Client: What is the target, and where does the antibody sit on it?

Consultant: It is a proteasome regulatory protein from Theileria orientalis, possibly just one domain of it. The site runs along its helices and takes in a few loop residues, mixing hydrophobic and charged side chains.

Client: The target sequence is: MAEILELDKKRKNIELEMEALIDYLHSDECKNVGLKGALVDNEEFPRDDIDIYAVRKARGRVTCLKNDYDKLTEEIERKLHELHSEYRKNNAV

The starting antibody Fv is: VH: QVQLVQSGAEVKKPGSSVKVSCKASGGIFSIYLTSWVRQAPGQGLEWMGGILPILGTINYAQKFQGRVTITADESTSTAYMELSSLRSEDTAVYYCARQEGILYPKSSSDVWGQGTMVTVSS VL: QSVLTQPPSVSGAPGQRVTISCTGGNSKFGDFGDTHWYQQLPGAAPKLLIYGNDERPSGVPDRFSGSQSGTSASLAITGLQADDEADYYCQSNYYFKGRQFFGGGTQLTVL

Predicted structure:
């Protein structure tokens, strides 16, 4: 149980960083480009109205954080399934 | 076979509160997320909040923050949703739902209660 | 604010294929999470139809399928039957604070 709570705390810290990065990507400074918005204009030149380097860096960091979050989630689910399996085993006996 | 059984229909006056119960049978109550979803007549589904007892996690939709209180009683396998300062626009069917998969973001609602009609009228 | 946009209605004849879209656009709330689909028959509670973008629960026929690309998801129904006449909702989860969002719903009519 204590291990599960520690892992969940790590997930919550990742959520805070991802939320800050997503808020940045949807700010006026980034022209609401988000995770999916185009980084080129209609003529396929790099946009000059936003900092494309900072946007790419933020998007890359979000991808890394999502991967870390998913790994923590899988570990917590595995530990909770172990706990759930023990409840069924004890109640069946 | 998991079942969710909700308390009965209620008629309330504006300004009062309502507390709807959702009793779970089957499985281990504490490790499942219980969500509350409402549906006004002729309208779509609206998520209100949810509780995951084993992690002590309670989340509220921003719209209901400050008016909704979600609790759980693990000894009776029952979740509760209390909505205060009722208005006529709170007239709706209130559902509880429980999912397999314990954690966001893989959450989906796969068992639903029968619904509780709450009518707010003067 | 509606985070997920669905068409208000779609229709098809028996045996046809229909699709229902669910689009988050460039909203921060639509950037994340798997898409789930629910069927709500008249007078009934919603029923899970698709979870995790494209997975079917036991008992859901394979003529129901889901897909996702970017912030857009789609539910496809093939071999349309009269009993498919219902409201359909997409739902997605936002990572932060465990928030969940439903689309506005789509009324399917079988002609």
């Amino acid at each position: 149980m204590a291990e599960i709570l520690e892992l969940d705390k790590k997930r919550k810290n990742i959520e805070l960083e991802m939320e800050a990065l997503i808020d940045y990507l949807h700010s006026d400074e980034c022209k609401n480009v988000g995770l999916k918005g185009a980084l080129v204009d209609n003529e396929e030149f790099p946009r000059d109205d936003i900092d494309i380097y900072a946007v790419r860096k933020a998007r890359g960091r979000v991808t890394c954080l999502k991967n870390d979050y998913d790994k923590l989630t899988e570990e917590i689910e595995r530990k909770l399934h172990e706990l759930h399996s023990e409840y069924r085993k004890n109640n069946a006996v | 076979q998991v079942q969710l059984v909700q308390s009965g229909a209620e008629v309330k006056k504006p300004g009062s509160s309502v507390k709807v119960s959702c009793k779970a049978s089957g499985g281990i109550f504490s490790i499942y997320l219980t969500s509350w979803v409402r549906q006004a007549p002729g309208q779509g589904l609206e998520w209100m909040g949810g509780i995951l007892p084993i992690l002590g996690t309670i989340n509220y939709a921003q719209k209901f923050q400050g008016r909704v209180t979600i609790t759980a009683d693990e000894s009776t396998s029952t979740a509760y949703m209390e909505l205060s300062s009722l208005r006529s626009e709170d007239t709706a069917v209130y559902y509880c739902a429980r999912q397999e998969g314990i954690l966001y973001p893989k959450s989906s609602s796969d068992v639903w209660g029968q619904g509780t009609m709450v009518t707010v009228s003067s | 604010q509606s985070v997920l946009t669905q068409p208000p209605s779609v229709s098809g004849a028996p045996g046809q294929r229909v699709t229902i879209s669910c689009t988050g656009g460039n909203s921060k709330f639509g950037d994340f999470g798997d898409t789930h689909w629910y069927q709500q028959l008249p007078g009934a509670a919603p029923k899970l139809l698709i979870y995790g973008n494209d997975e079917r629960p036991s008992g859901v026929p394979d003529r129901f399928s889901g897909s996702q690309s970017g912030t857009s998801a789609s539910l496809a129904i093939t071999g349309l039957q009269a009993d498919d006449e219902a409201d359909y909702y997409c739902q997605s989860n936002y990572y932060f604070k465990g928030r969940q969002f439903f689309g506005g719903g789509t009324q399917l009519t079988v002609l």

Consultant: Numbering is sequential along each chain, with no antibody scheme applied. Every structure and binding outcome here comes from a prediction model, not from measurement. Each design is compared with the reference, meaning the best design so far.

Client: Does light-chain N26→A, in CDR-L1, enhance affinity over the starting reference?

Consultant: No, predicted affinity is diminished. The asparagine hydrogen-bonds through its backbone to target H26, and also bonds to the backbone of target N32. Alanine holds no steady contact. Light-chain Y95 gains a backbone hydrogen bond to target Y69, but that apparently does not replace the lost polar anchor.

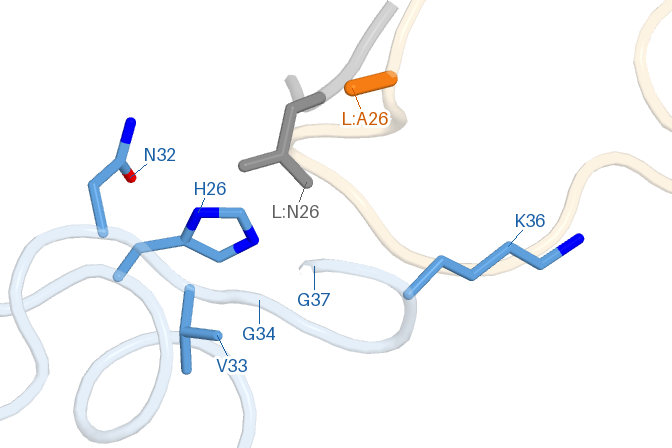
Light-chain N26→A near target H26, N32 and K36, with the old side chain gray, the new one orange and target residues blue. The close-ups each come from a single predicted structure, whose polar contacts are dashed; the text counts only contacts that most of the models share.

Client: Would you keep or drop heavy-chain L55→W and P105→I with light-chain Y94→M?

Consultant: Drop them; predicted binding suffers. In the reference, heavy-chain L55 rests against target D8, heavy-chain P105 has no steady contact, and light-chain Y94 grazes target I22. The new design cannot be placed with confidence, so no contacts explain the loss and no single mutation can be blamed.

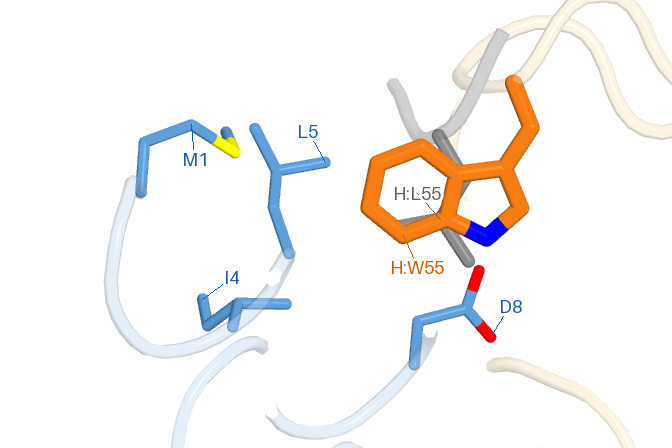
Heavy-chain L55→W beside target M1, I4, L5 and D8.

Client: What consequence does heavy-chain I102→V with light-chain D31→H and F96→W have?

Consultant: Modelled binding becomes weaker. Heavy-chain I102 lies against target L80, whereas the shorter valine only brushes target E77. Light-chain D31 hydrogen-bonds to target H26 and touches L35; histidine just skims target K36 and K66. Tryptophan keeps the phenylalanine's contacts with target E15 and M18 but trades E19 for Y69. Looser packing may be the cause, though the mutations cannot be separated.

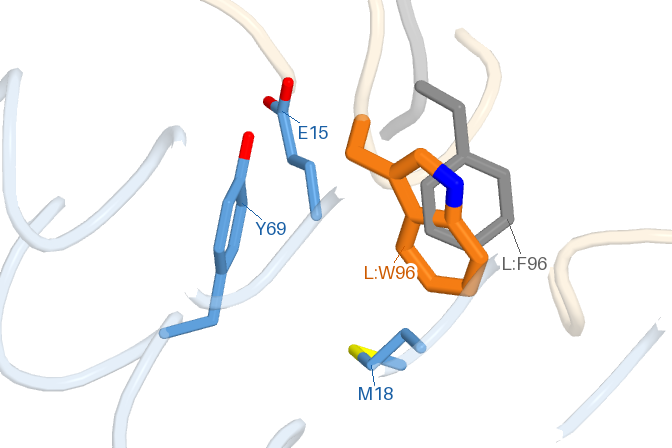
Light-chain F96→W with target E15, M18 and Y69, the old binder overlaid on the new pose.

Client: After heavy-chain G101→K, in CDR-H3, how well does it bind?

Consultant: Probably about as well as before, by prediction, so the reference stays. Glycine and lysine both only graze target E77, and no salt bridge forms despite the opposite charges. Elsewhere, heavy-chain I28 loses its contact with target Y87 at no evident cost.

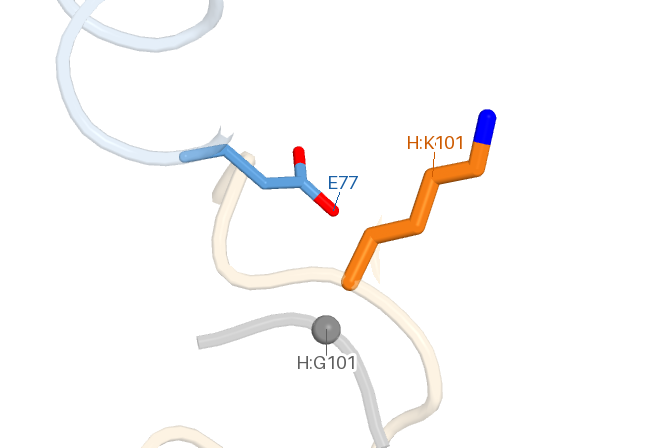
Heavy-chain G101→K near target E77.

Client: True or false: light-chain K28→Q would outperform the reference.

Consultant: False, it is expected to underperform. This CDR-L1 lysine lies along target I22 and H26 and forms a salt bridge with D23. Glutamine, shorter and neutral, loses the bridge and only skims the other two. The combined loss of packing and charge plausibly accounts for the result.

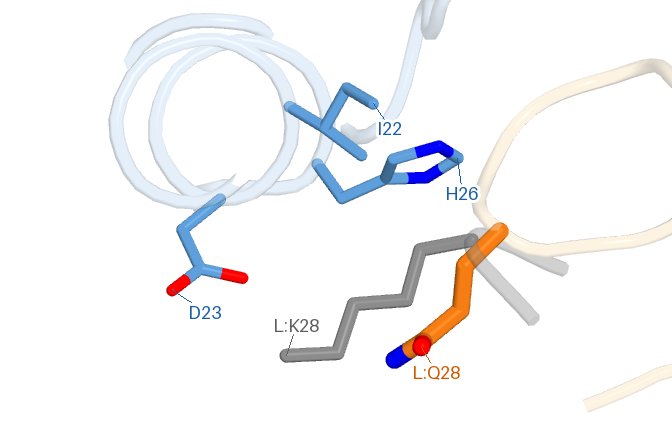
Light-chain K28→Q with target I22, D23 and H26.

Client: Does light-chain Y94→F, in CDR-L3, show enhanced affinity?

Consultant: No, computed affinity is comparable, and the tyrosine stays. It only grazes target I22, and phenylalanine has no steady contact. Meanwhile, light-chain K28 loses target I22 and the D23 bridge, while light-chain N26 gains hydrogen bonds to the backbone of target L35 and K36. These changes may offset each other, which suggests the bridge is replaceable.

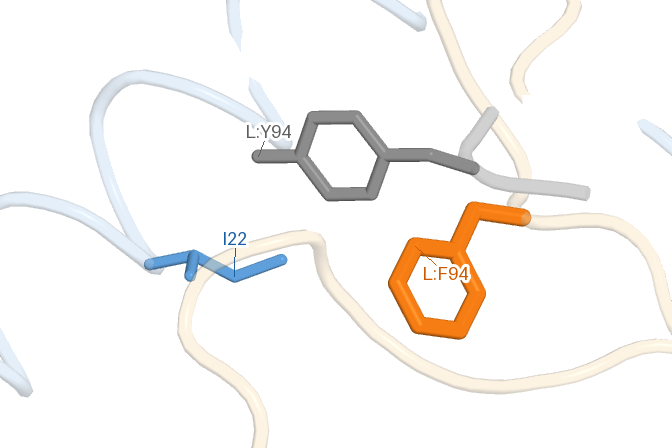
Light-chain Y94→F near target I22.

Client: Would you keep or drop light-chain Y95→D?

Consultant: Drop it; binding is predicted to suffer. The CDR-L3 tyrosine packs against target M18, K66 and Y69, while aspartate holds on to nothing. Heavy-chain Y32, I102 and K106 pick up target H84, I76 and E77 respectively, and heavy-chain L103 loses target T73. A small, charged group seems a poor substitute for a ring that spans this patch.

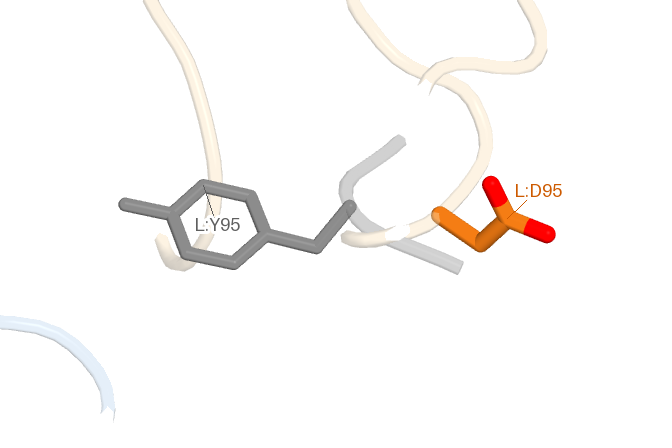
Light-chain Y95→D, the old binder overlaid on the new pose, with no target residue near enough to draw.

Client: What does light-chain F96→H do to binding?

Consultant: Nothing appreciable in the prediction, so it is not adopted. Phenylalanine covers target E15, M18 and E19. Histidine touches only E19 but also hydrogen-bonds to it, so a polar bond may be making up for lost packing.

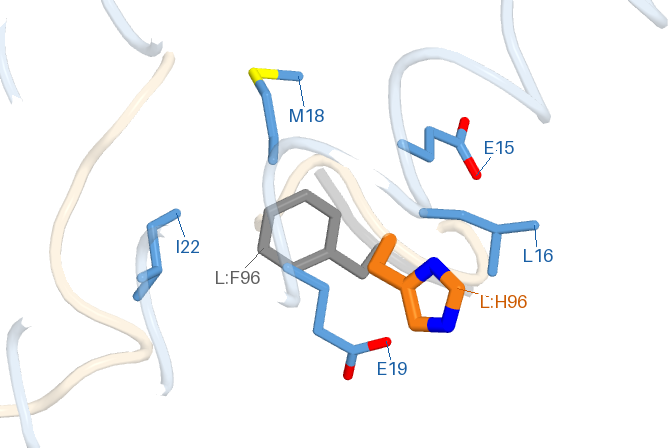
Light-chain F96→H among target E15, L16, M18, E19 and I22.

Client: And after light-chain F96→I, how well does it bind?

Consultant: Probably better than before, according to the model, and this design becomes the reference. Isoleucine covers the same target E15, M18 and E19, while neighboring light-chain K97 gains a backbone hydrogen bond to target E15. My inference is that the smaller, branched side chain preserves the packing histidine gives up and lets the loop settle against the helix.

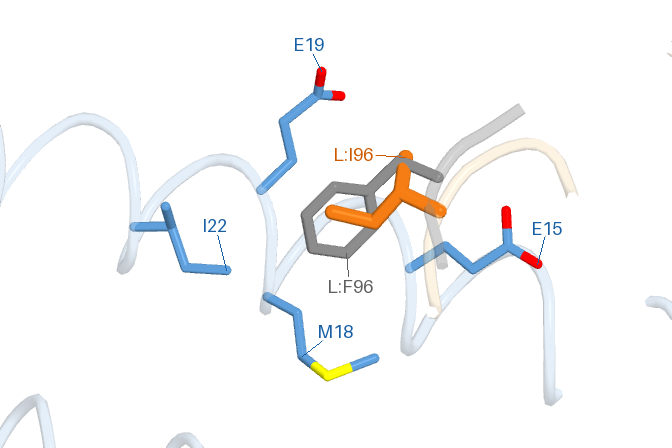
Light-chain F96→I with target E15, M18, E19 and I22.

Client: True or false: heavy-chain L103→Q would beat this reference.

Consultant: False, the two are predicted to tie, so leucine stays. In the reference, this CDR-H3 residue touches target R11, T73 and I76, whereas glutamine only brushes target Y69. Next door, heavy-chain I102 gives up target L80 but gains I76 and a backbone hydrogen bond to R11, apparently compensating.

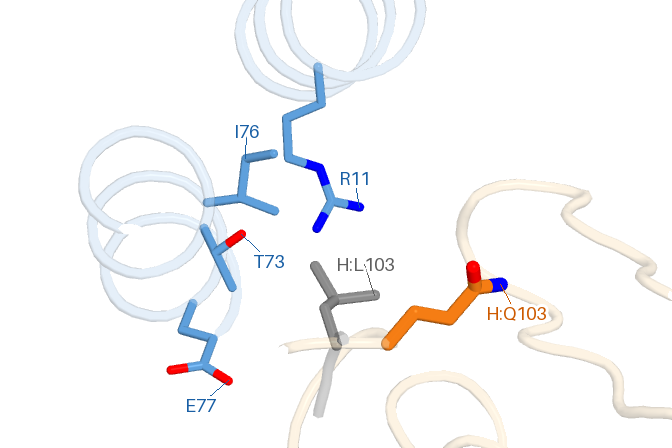
Heavy-chain L103→Q with target R11, T73, I76 and E77.

Client: Is affinity enhanced by heavy-chain L55→K with light-chain N26→Q and Y95→N?

Consultant: No, predicted affinity is greatly diminished. In the reference, heavy-chain L55 skims target M1, I4, L5 and D8, and light-chain N26 bonds to the backbone of target N32. Light-chain Y95 packs against target M18, K66, Y69 and D70 and hydrogen-bonds to D70. The new design has no reliable placement. Losing that ring is a reasonable suspect, given the aspartate result, but it is not isolated here.

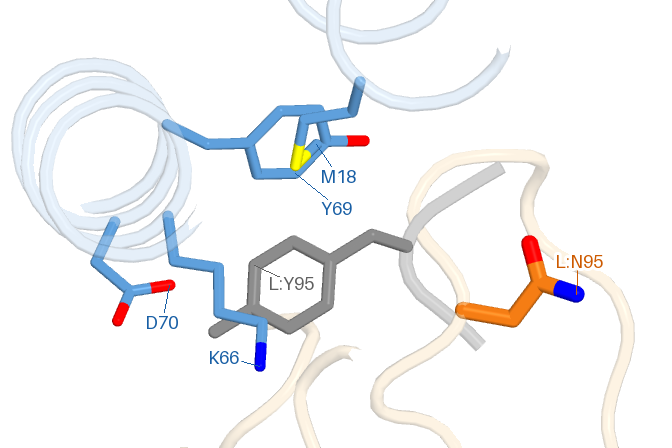
Light-chain Y95→N with target M18, K66, Y69 and D70, the variant overlaid on the reference pose.

Client: Keep or drop heavy-chain I31→L, in CDR-H1?

Consultant: Either way; computed binding doesn't shift, and the reference stands. Isoleucine rests on target L80 and leucine on target H84, so one hydrophobic contact seems to substitute for another.

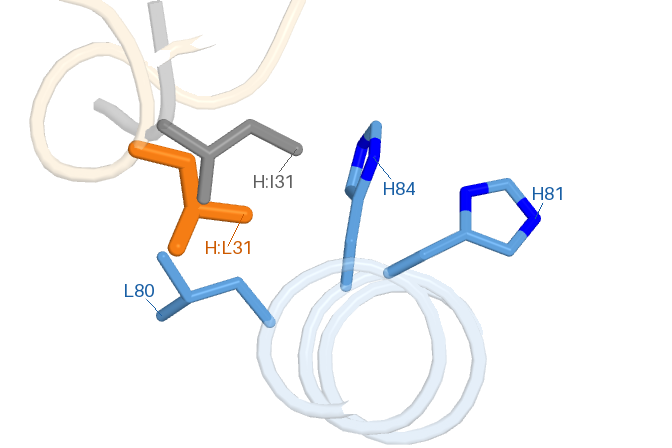
Heavy-chain I31→L near target L80, H81 and H84.

Client: What follows from heavy-chain L103→Q together with light-chain D31→L and K97→R?

Consultant: Predicted binding becomes much stronger, and all three mutations enter the reference. The pose shifts. Light-chain D31 touches target L35 and K36 and forms a salt bridge with K66; leucine instead nestles among target M18, I22, L35, V62 and K66. That largely hydrophobic patch should suit it better than a carboxylate. Light-chain R97 keeps the backbone bond to target E15 and adds a salt bridge with E19.

Heavy-chain Q103 retains only target T73 from the leucine's contacts, while heavy-chain I102 gains target T73 and I76. Light-chain K28 and T71 lose target H26 and K36 respectively. Since the glutamine alone makes no predicted difference, the light-chain pair probably matters more, but neither is isolated.

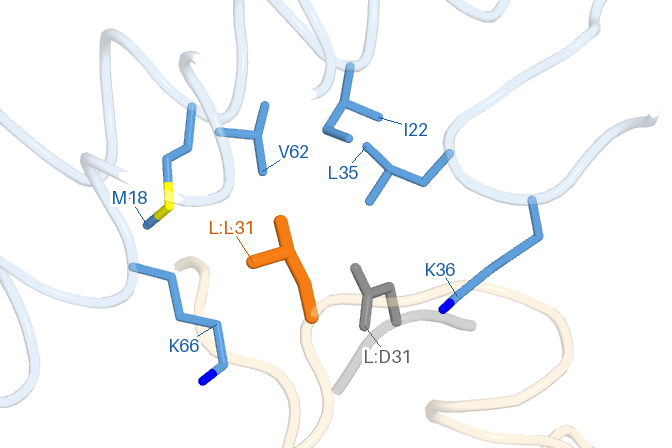
Light-chain D31→L with target M18, I22, L35, K36, V62 and K66.

Client: After heavy-chain Q103→R, how well does it bind?

Consultant: It is expected to bind about as well as before, so glutamine stays. Arginine exchanges the contact with target T73 for packing and a salt bridge with target E77. An exposed charge pair often gains little over contact with water, which may apply here.

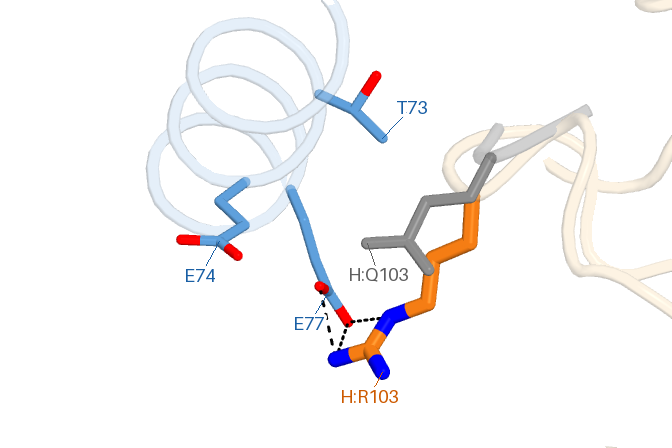
Heavy-chain Q103→R with target T73, E74 and E77.

Client: True or false: light-chain L31→A, Y95→F and R97→K together would outperform the reference.

Consultant: False, they are predicted to underperform by a wide margin. The pose shifts, and alanine leaves the leucine's hydrophobic patch, only grazing target K36. Phenylalanine keeps target K66 and Y69 and adds M18, but loses D70, having no hydroxyl to bond with it. Lysine preserves both the backbone bond to target E15 and the E19 bridge, so the other two mutations are likelier causes. Light-chain K28 regains target I22, D23 and H26 without rescuing the design.

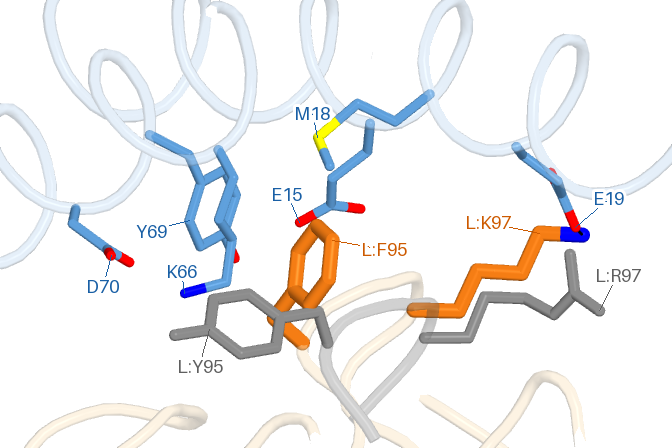
Light-chain Y95→F and R97→K with target E15, M18, E19, K66, Y69 and D70.

Client: Does heavy-chain Y104→D, in CDR-H3, enhance affinity?

Consultant: No, modelled affinity is comparable, and the reference is unchanged. Tyrosine only skims target R11 and Y69. Aspartate touches target T73 but sits near the like charge of E77, so contact and repulsion may cancel.

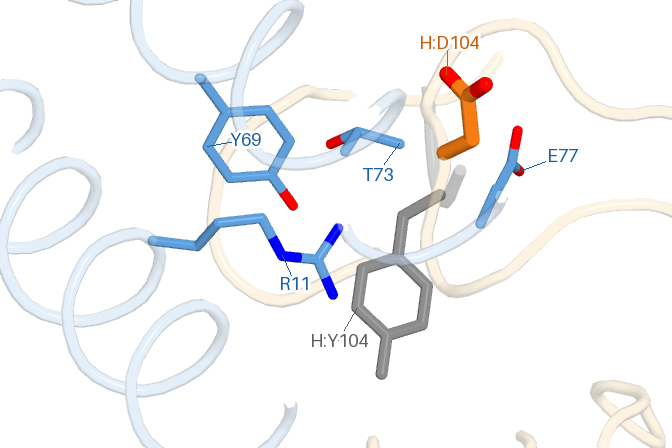
Heavy-chain Y104→D with target R11, Y69, T73 and E77.

Client: Would you keep or drop heavy-chain I31→V?

Consultant: Either way; predicted binding holds steady, so isoleucine stays. It rests on target H84 in this reference, and the shorter valine hardly reaches it. Together with the leucine result, that suggests this contact contributes little.

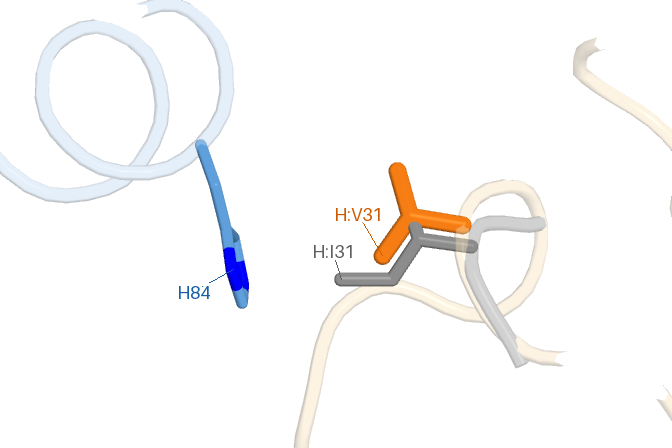
Heavy-chain I31→V beside target H84.

Client: Which design comes out best overall?

Consultant: The one carrying heavy-chain L103→Q and light-chain D31→L, F96→I and K97→R. It is predicted to bind far better than the start, with a confidently modelled interface.

Its sequence is: VH: QVQLVQSGAEVKKPGSSVKVSCKASGGIFSIYLTSWVRQAPGQGLEWMGGILPILGTINYAQKFQGRVTITADESTSTAYMELSSLRSEDTAVYYCARQEGIQYPKSSSDVWGQGTMVTVSS VL: QSVLTQPPSVSGAPGQRVTISCTGGNSKFGLFGDTHWYQQLPGAAPKLLIYGNDERPSGVPDRFSGSQSGTSASLAITGLQADDEADYYCQSNYYIRGRQFFGGGTQLTVL

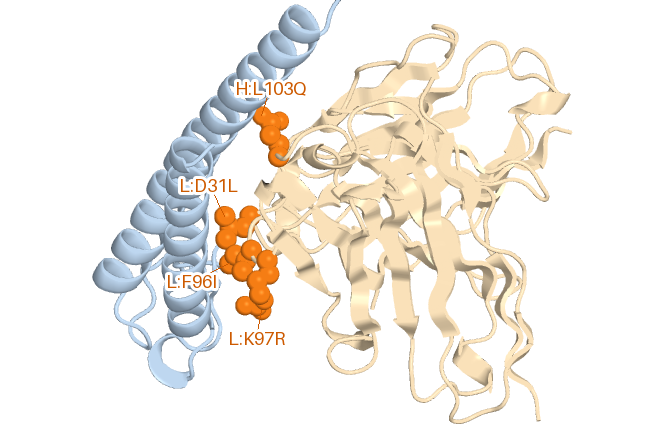
The final complex, with the target pale blue, the binder pale orange and side chains that differ from the start as orange spheres.

Client: So what does this target want from a binder?

Consultant: The predictions favor a closely packed light chain. That means a hydrophobic side chain such as leucine at position 31, against target M18, I22, L35, V62 and K66, and tyrosine at 95, covering target K66 and Y69 and bonding to D70. Position 96 does best with isoleucine against target M18 and E19. At 97, arginine or lysine can pair with target E19 while the backbone bonds to E15. The support for positions 31 and 97 comes only from combined mutations.

On the heavy chain, I102 lies against target T73, I76, E77 and L80, with backbone bonds to R11 and E77. Heavy-chain I54 and L55 cover target M1, L80 and D8. Heavy-chain positions 31, 101, 103 and 104 tolerate the substitutions tried, and adding positive charge near target E77 brings no predicted gain.

The predictions argue against small polar residues at light-chain 95, and against shrinking light-chain L31 while removing the Y95 hydroxyl. Light-chain N26→A and K28→Q also hurt in the starting design, although neither position holds a steady contact in the final one.